Student: The target is an MBL fold metallo-hydrolase, or possibly one domain of it: MKFKILNIDVQHYKPRNRTIGVIWLANDENIFIDSGLNQMTLRNTFDDIRELTPKEKKAIQEIIKDNLQIIEF

The starting antibody Fv, numbered sequentially along each chain, is: VH: EVQLLESGGGLVQPGGSLRLSCAASGFTFSDYNMAWVRQAPGKGLEWVSLLSRDESKTYYADSVKGRFTISRDNSKNTLFLQMNRLRVEDTAVYFCVRVLRGGGTTYDLWGRGTLVTVSS VL: DIQMTQSPSTLSASVGDRVTMTCRASQTFVFFFAWYQQKPGKAPKLLIYQTNKLQSGIPSRFSGSGSGTEFTLTISSLQPDDVATYYCQQSFSGVTFGLGTKVEIK

Backbone model:
């Protein structure tokens, strides 16, 4: 994986089974995640947006497993 | 001291041009994306433009696109805004702002602002 | 574009009161949200970034929360120095500010 991760702010909402959050990357990039919208997108501060590739999604999903904050309400 | 200082504001007629400058000091200017934000008298804040630290990318609000050009000189620690075909609705205090590293597009350092008045 | 509806437009409270102001977004997002304080004749100052992170040098009586479409700034114990106008900002898609909440001491 080619992403340099600075911080991970990803939450899972059990009642709606929804994962939403941001992985903060170097160079003012981020990965936005919303399972409810089936989104995992690479973004920058200039609104350049692309969907992650399947390989990238798989890698990010593994990282999320170890860093997920579970939210119950 | 970490600061941003804008200059070049003034009174101009509609259709005229004006060039704003922003001098940066106390930090490594070339490490930061920079932006302009404006505030019409008695009004709220409006984002104007964003420029990447390496000058490779620009982004403009629709209201100024095609009329304003953001630029920088990293060797002189200076940000610029070239404003052409000015309209009365461009009247505002213009703030030079530094983009917080790694935090999305938030502005952690603001200049004092320079007033641009467009009036016939 | 994402519209930010900020309320109330004016908030009047006593020193020591807990005060809360809100911004409502026209679409759902998280994290790309900030609060700024502006005193008359001054530039805005960043208070809260990434929804709930306190900027360096800002008193701990300020806090932010929210997700989805509703975001909140809270001042736990209002001080005279907090008289200002407060602006919310989204940066999820472009940049949009709310119209501001003016805080006054009654």
């Amino acid at each position: 994986m080619k992403f340099k991760i600075l911080n991970i702010d990803v939450q899972h909402y059990k009642p709606r089974n929804r994962t939403i959050g941001v992985i903060w990357l170097a160079n003012d990039e981020n990965i936005f995640i919303d399972s409810g919208l089936n989104q995992m997108t690479l973004r920058n501060t200039f609104d350049d947006i692309r969907e992650l590739t399947p390989k990238e999604k798989k890698a990010i999903q593994e990282i999320i497993k170890d860093n997920l904050q579970i939210i119950e309400f | 001291e970490v600061q941003l200082l804008e200059s070049g504001g003034g009174l101009v007629q509609p259709g005229g041009s004006l060039r704003l400058s922003c001098a940066a000091s106390g930090f490594t200017f070339s490490d930061y994306n920079m932006a302009w934000v404006r505030q019409a008298p008695g009004k709220g804040l409006e984002w104007v433009s964003l420029l990447s630290r390496d000058e490779s990318k620009t982004y403009y609000a629709d209201s100024v696109k095609g009329r304003f050009t953001i630029s920088r000189d990293n060797s002189k620690n200076t940000l610029f805004l070239q404003m052409n075909r000015l309209r009365v609705e461009d009247t505002a205090v213009y703030f030079c702002v530094r983009v917080l590293r790694g935090g999305g597009t938030t502005y952690d350092l603001w200049g004092r602002g320079t007033l641009v008045t467009v009036s016939s | 574009d994402i519209q930010m509806t900020q309320s109330p437009s004016t908030l009047s409270a006593s020193v020591g009161d807990r005060v809360t102001m809100t911004c409502r977004a026209s679409q759902t997002f998280v994290f790309f949200f900030a609060w700024y304080q502006q005193k008359p004749g001054k530039a805005p100052k960043l208070l809260i970034y990434q929804t709930n992170k306190l900027q360096s040098g800002i008193p701990s009586r300020f806090s932010g929360s929210g997700s989805g479409t509703e975001f909140t700034l809270t001042i736990s114990s209002l001080q005279p120095d907090d008289v200002a106008t407060y602006y919310c900002q989204q940066s999820f898609s472009g940049v949009t500010f709310g119209l501001g909440t003016k805080v006054e001491i009654k």

Tutor: Every structure and outcome here is a computed prediction about the interface, not a measurement.

Student: The first trial is VH N33R/E55G/G103S with VL F33L. VH N33 hydrogen-bonds to target D28 and T45 and packs against F46. VH G103 grazes target W24, and the other two make no steady contact. Is predicted affinity intact?

Tutor: It actually increases, and this becomes the parent sequence. VH R33 forms a salt bridge with target D28, and VH T105 hydrogen-bonds to T45, though VH K57 loses its bridge to D48. The new charge pair plausibly helps, but no replacement is isolated.

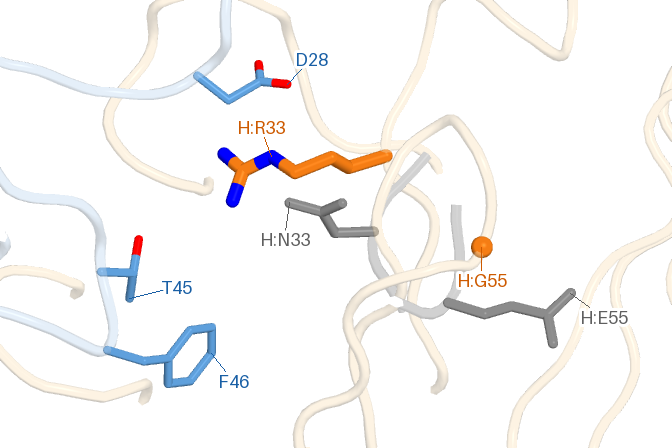
VH N33R/E55G near target D28, T45 and F46, with old side chains gray, new ones orange and target residues blue. Dashes in these pictures mark polar contacts in a single prediction; the text follows the consensus of the predictions, so the two can differ.

Student: VL S91D changes a serine that brushes target T45. Is it worse at binding than the parent sequence?

Tutor: No, it is predicted to be better, and it carries forward. The aspartate still only brushes T45, while VL V95 gains packing against target F46, so the benefit may be indirect.

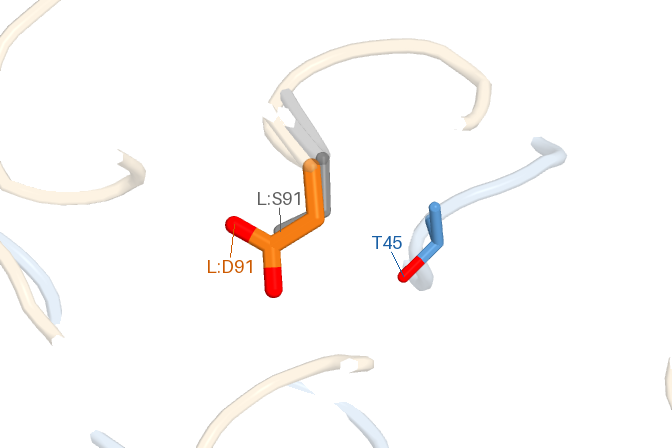
VL S91D beside target T45.

Student: VH R33H with VL D91S replaces the arginine paired with target D28 and the aspartate near T45. Does it hold on more tightly?

Tutor: Seemingly not; its modelled grip loosens. VH H33 hydrogen-bonds to target D28 without a salt bridge, and VL G94 loses a backbone hydrogen bond to T45. Mostly neutral histidine may suit the acid less well, though either replacement could matter.

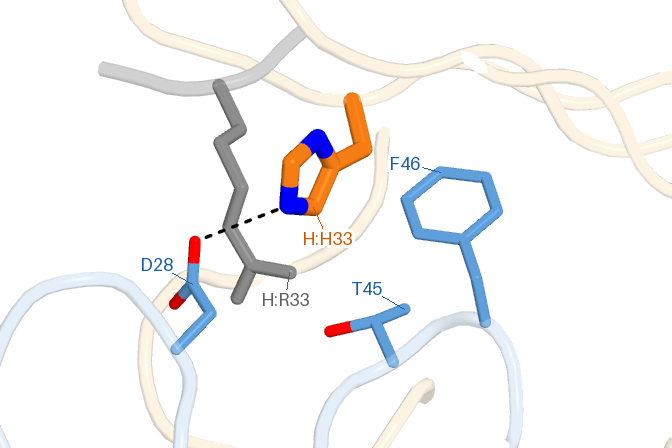
VH R33H with target D28, T45 and F46.

Student: Next is VL F31L/F92R. VL F31 lies across target D9, V10, Q11, G21 and V22. VL F92 packs against target F32 and R43, with a backbone hydrogen bond to R43. Tighter, looser or the same?

Tutor: Much looser, by prediction, and the pose shifts. VL L31 only grazes target I20. VL R92 keeps the backbone bond but stops packing against target R43, perhaps through charge repulsion.

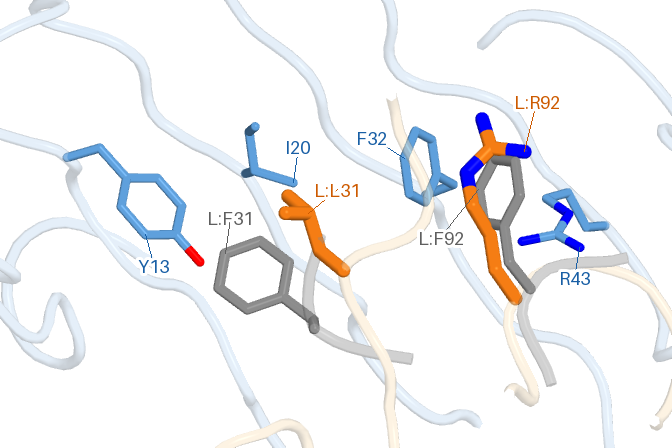
VL F31L/F92R near target I20, F32 and R43, with the old binder laid onto the new pose.

Student: Does VL F31I/F32Y/D91N/G94T preserve affinity? Besides VL F31 and D91, it changes VL F32, which packs against target V22, W24 and N30, and VL G94, backbone-bonded to T45.

Tutor: No, predicted affinity drops sharply. VL I31 has no steady contact, VL Y32 leaves target W24 and N30 for D9 and G21, and VL T94 lacks the backbone bond. Several anchors go together, so the blame cannot be divided.

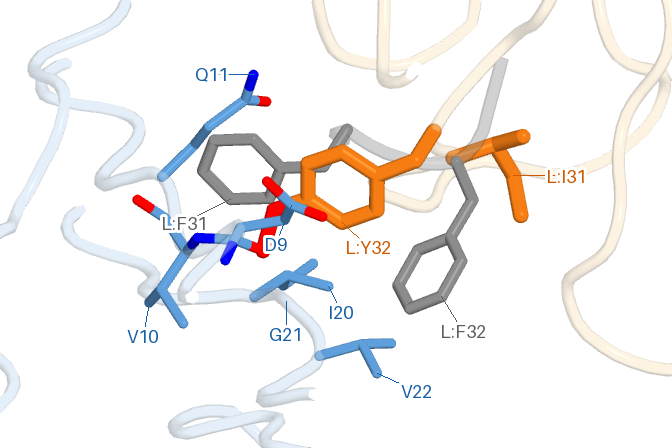
VL F31I/F32Y near target D9, G21 and V22, with the old binder laid onto the new pose.

Student: VL F31I/F32H/K53Q/F92I replaces those three contacting phenylalanines and a lysine salt-bridged to target D9. Is it worse than the parent sequence?

Tutor: Yes, far worse in prediction, with no reliable pose. Losing so much aromatic surface along with a charge pair is a plausible cause.

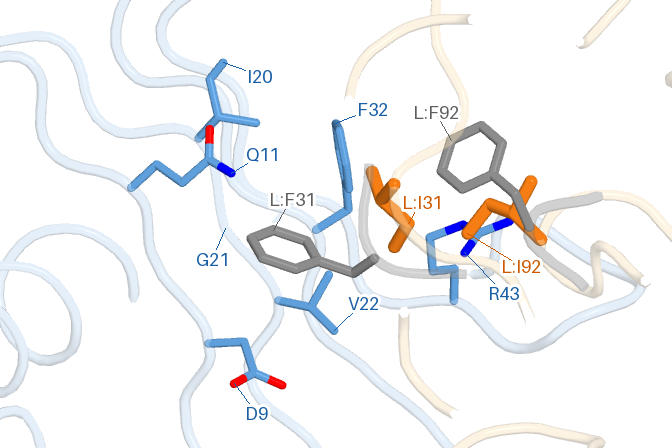
VL F31I/F92I near target D9, V22, F32 and R43, with the variant laid onto the earlier pose.

Student: VH R53H with VL F31L changes another salt-bridge partner of target D28, plus the ring spanning D9 to V22. Is the hold tighter?

Tutor: Seemingly not; the computed hold weakens. VH H53 makes no steady contact. VL L31 keeps target D9, G21 and V22 but misses V10 and Q11. Both losses may count.

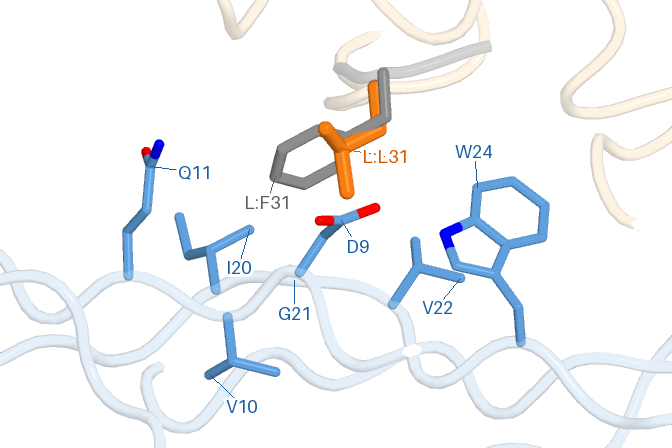
VL F31L with target D9, Q11, G21 and V22.

Student: What is the verdict on VH G104L, at a CDR-H3 glycine that lightly touches target W24 and T45?

Tutor: Predicted binding is much looser, even though the leucine packs against W24. The contacts don't explain that. The loop may need glycine's small size or backbone freedom.

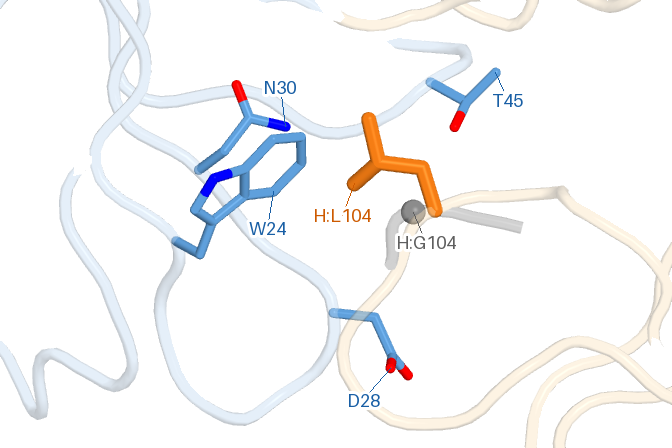
VH G104L among target W24, D28, N30 and T45.

Student: Does affinity survive VL F31P alone, replacing the ring over target D9, Q11 and V22?

Tutor: No, it is predicted to fall steeply, and no convincing pose emerges. Proline removes the broad ring and constrains the backbone, and either could unseat CDR-L1.

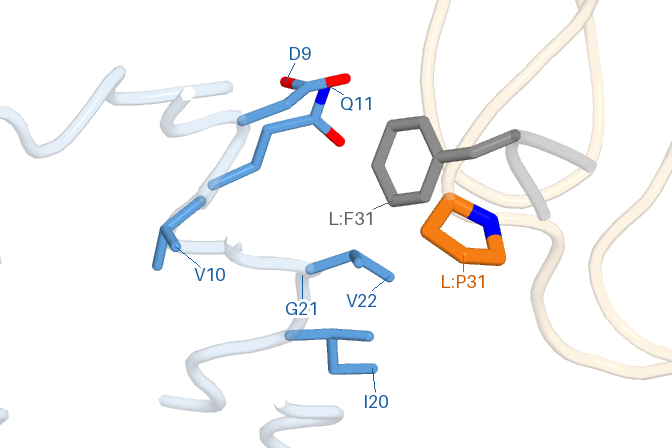
VL F31P with target D9, Q11 and V22.

Student: Now VH L50R/Y59K/G102A with VL F31L. VH L50 and Y59 pack against target F46, VH G102 skims L6 and W24, and VL F31 covers D9 to V22 as before. Is this variant worse?

Tutor: Yes, it is predicted to be much worse, and its placement is uncertain. Charged side chains probably suit target F46 poorly, but the other replacements could contribute.

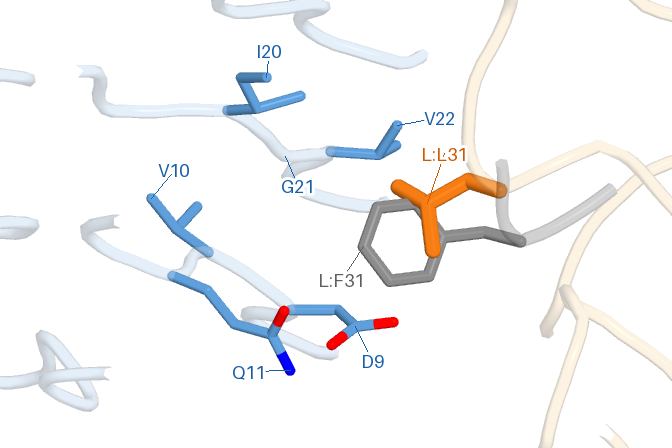
VL F31L near target D9, Q11, G21 and V22.

Student: VL F29I/D91S changes a phenylalanine with no steady contact and the aspartate brushing target T45. Does it grip more tightly?

Tutor: Seemingly yes, by prediction, and it becomes the parent sequence. VL S91 makes a backbone hydrogen bond to target T45, VH Y59 hydrogen-bonds to D47, and VL V30 packs against target F32. VL F31 gives up G21 and V22. Since aspartate beat serine earlier, VL F29I may be reshaping the fit, though it is never tried alone.

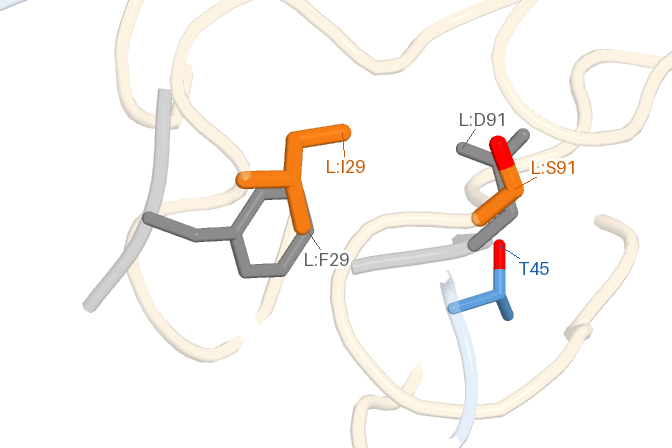
VL F29I/D91S, with target T45.

Student: VH L50D/Y59V changes two residues against target F46, including the tyrosine now bonded to D47. Tighter, looser or unchanged?

Tutor: Looser, as modelled. Both still touch F46, but valine cannot make that hydrogen bond, and VH R33 loses its bridge to target D28. An acid beside the F46 ring is probably unfavorable too.

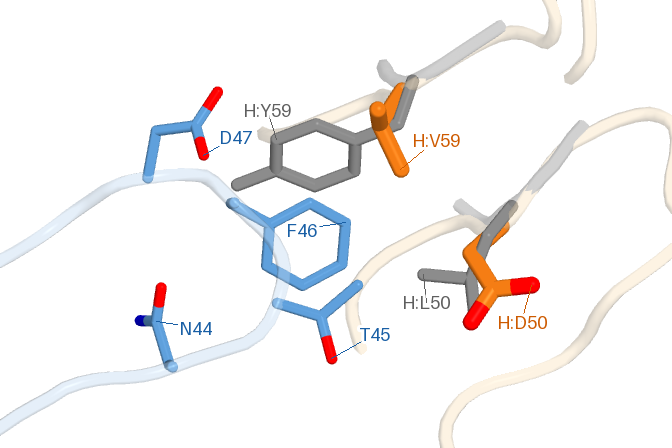
VH L50D/Y59V with target T45, F46 and D47.

Student: Consider VH G104T with VL Q50N/F92E/G94L. VH G104 skims target W24 and T45, VL Q50 packs against W24, VL F92 against target F32 and R43, and VL G94 bonds to the T45 backbone. Is affinity intact?

Tutor: No, predicted affinity plunges, with no dependable pose. The cause is unresolved, though the loss of VH G104 fits the leucine result.

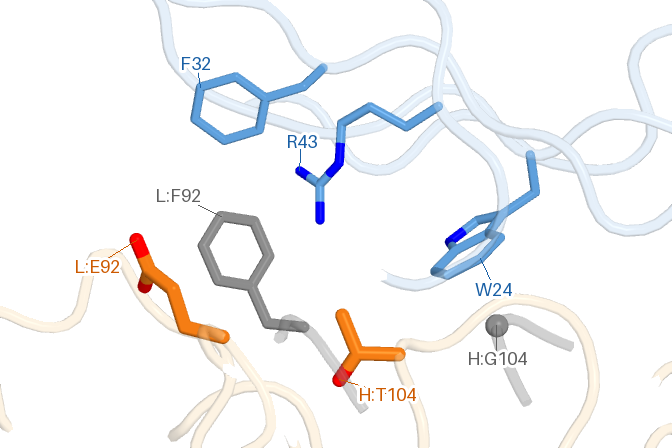
VH G104T and VL F92E near target W24, F32 and R43.

Student: Is VL F32A/F92L worse than the parent sequence? The first ring meets target V22, W24 and N30, the second target F32 and R43.

Tutor: Yes, far worse in the model. VL L92 keeps its predecessor's contacts, while VL A32 hardly reaches target W24. That points toward the alanine, without proving it.

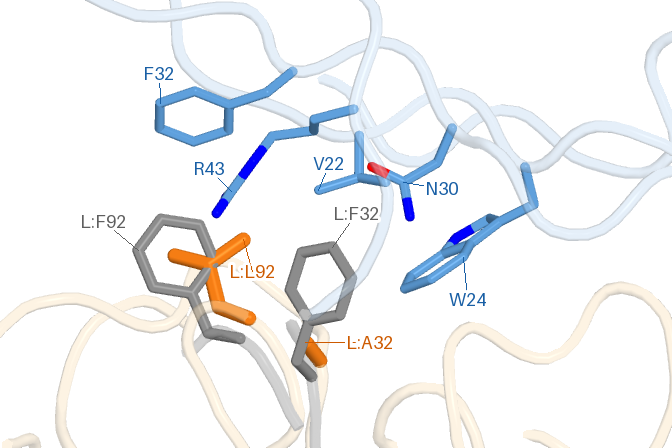
VL F32A/F92L with target V22, W24, N30, F32 and R43.

Student: VL Q50F puts a ring where glutamine packs against target W24. Does it hold more tightly?

Tutor: Seemingly not; the predicted grip slackens. VL F50 adds target D9 and V22, but VL F31 loses D9, VL F32 loses N30, and VH Y59 loses its D47 bond. The extra bulk appears to displace existing contacts.

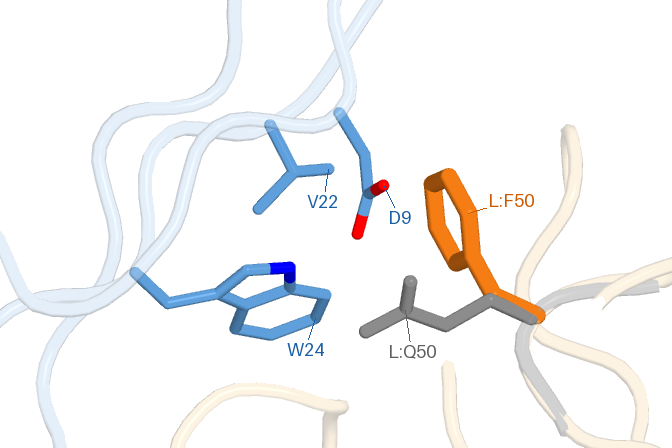
VL Q50F with target D9, V22 and W24, with the old binder laid onto the new pose.

Student: Your verdict on VH G104R with VL V30I? The glycine skims target W24 and T45, and the valine packs against target F32.

Tutor: Much looser, by prediction, and no pose is trustworthy. A larger residue at VH 104 is again the suspect, though the isoleucine is not cleared.

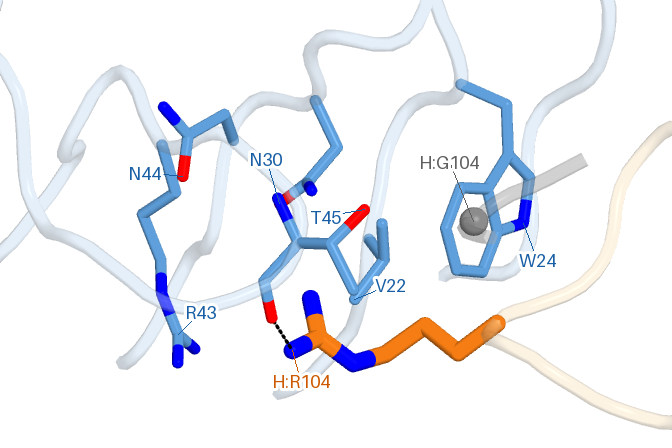
VH G104R near target W24, N30 and T45.

Student: Does VH R53F/S103G with VL V30I/F92S maintain affinity? VH R53 bonds to target D28 and the A26 backbone, and VH S103 grazes W24. VL V30 and F92 meet target F32, with VL F92 also on R43.

Tutor: No, computed affinity drops heavily, and the pose is unresolved. Losing both a charge pair and a packing ring could account for it.

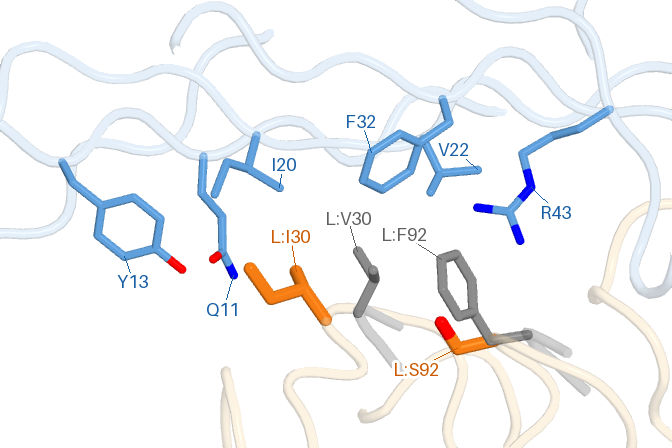
VL V30I/F92S near target I20, F32 and R43.

Student: Which design is best overall?

Tutor: The one from the VL F29I/D91S trial. Against the start, it carries VH N33R/E55G/G103S and VL F29I/F33L, with serine restored at VL 91. Its predicted binding is far better, and its interface is confidently modelled.

Its sequence is: VH: EVQLLESGGGLVQPGGSLRLSCAASGFTFSDYRMAWVRQAPGKGLEWVSLLSRDGSKTYYADSVKGRFTISRDNSKNTLFLQMNRLRVEDTAVYFCVRVLRGSGTTYDLWGRGTLVTVSS VL: DIQMTQSPSTLSASVGDRVTMTCRASQTIVFFLAWYQQKPGKAPKLLIYQTNKLQSGIPSRFSGSGSGTEFTLTISSLQPDDVATYYCQQSFSGVTFGLGTKVEIK

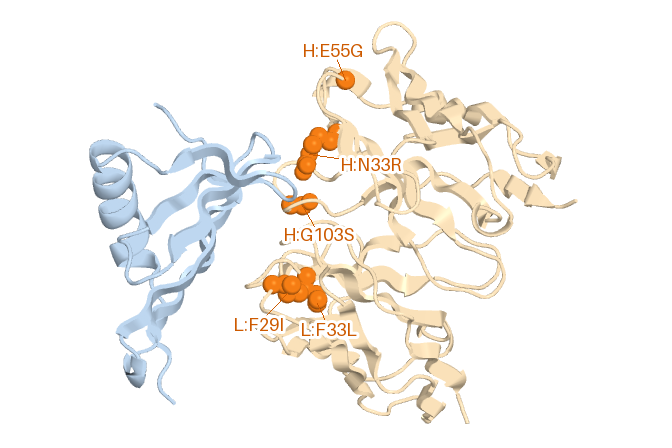
The final complex, with the target pale blue, the binder pale orange and side chains that differ from the start as orange spheres.

Student: So what does this target want from a binder?

Tutor: The predictions favor positive partners for its acids: arginines at VH 33 and 53 for target D28, and lysine at VL 53 for D9. They favor phenylalanines along its strands: VL 31 over target D9 and Q11, VL 32 over V22, W24 and N30, and VL 92 over target F32 and R43. Target F46 is best met by VH W47, L50 and Y59, whose hydroxyl also reaches D47. Target T45 takes hydrogen bonds from VH T105 and VL S91 and G94.

Many of these preferences rest on combined replacements, including the caution against charges around target F46. The clearest things to avoid come from single ones: proline at VL 31, a ring at VL 50, and bulk at VH 104, where the predictions favor glycine.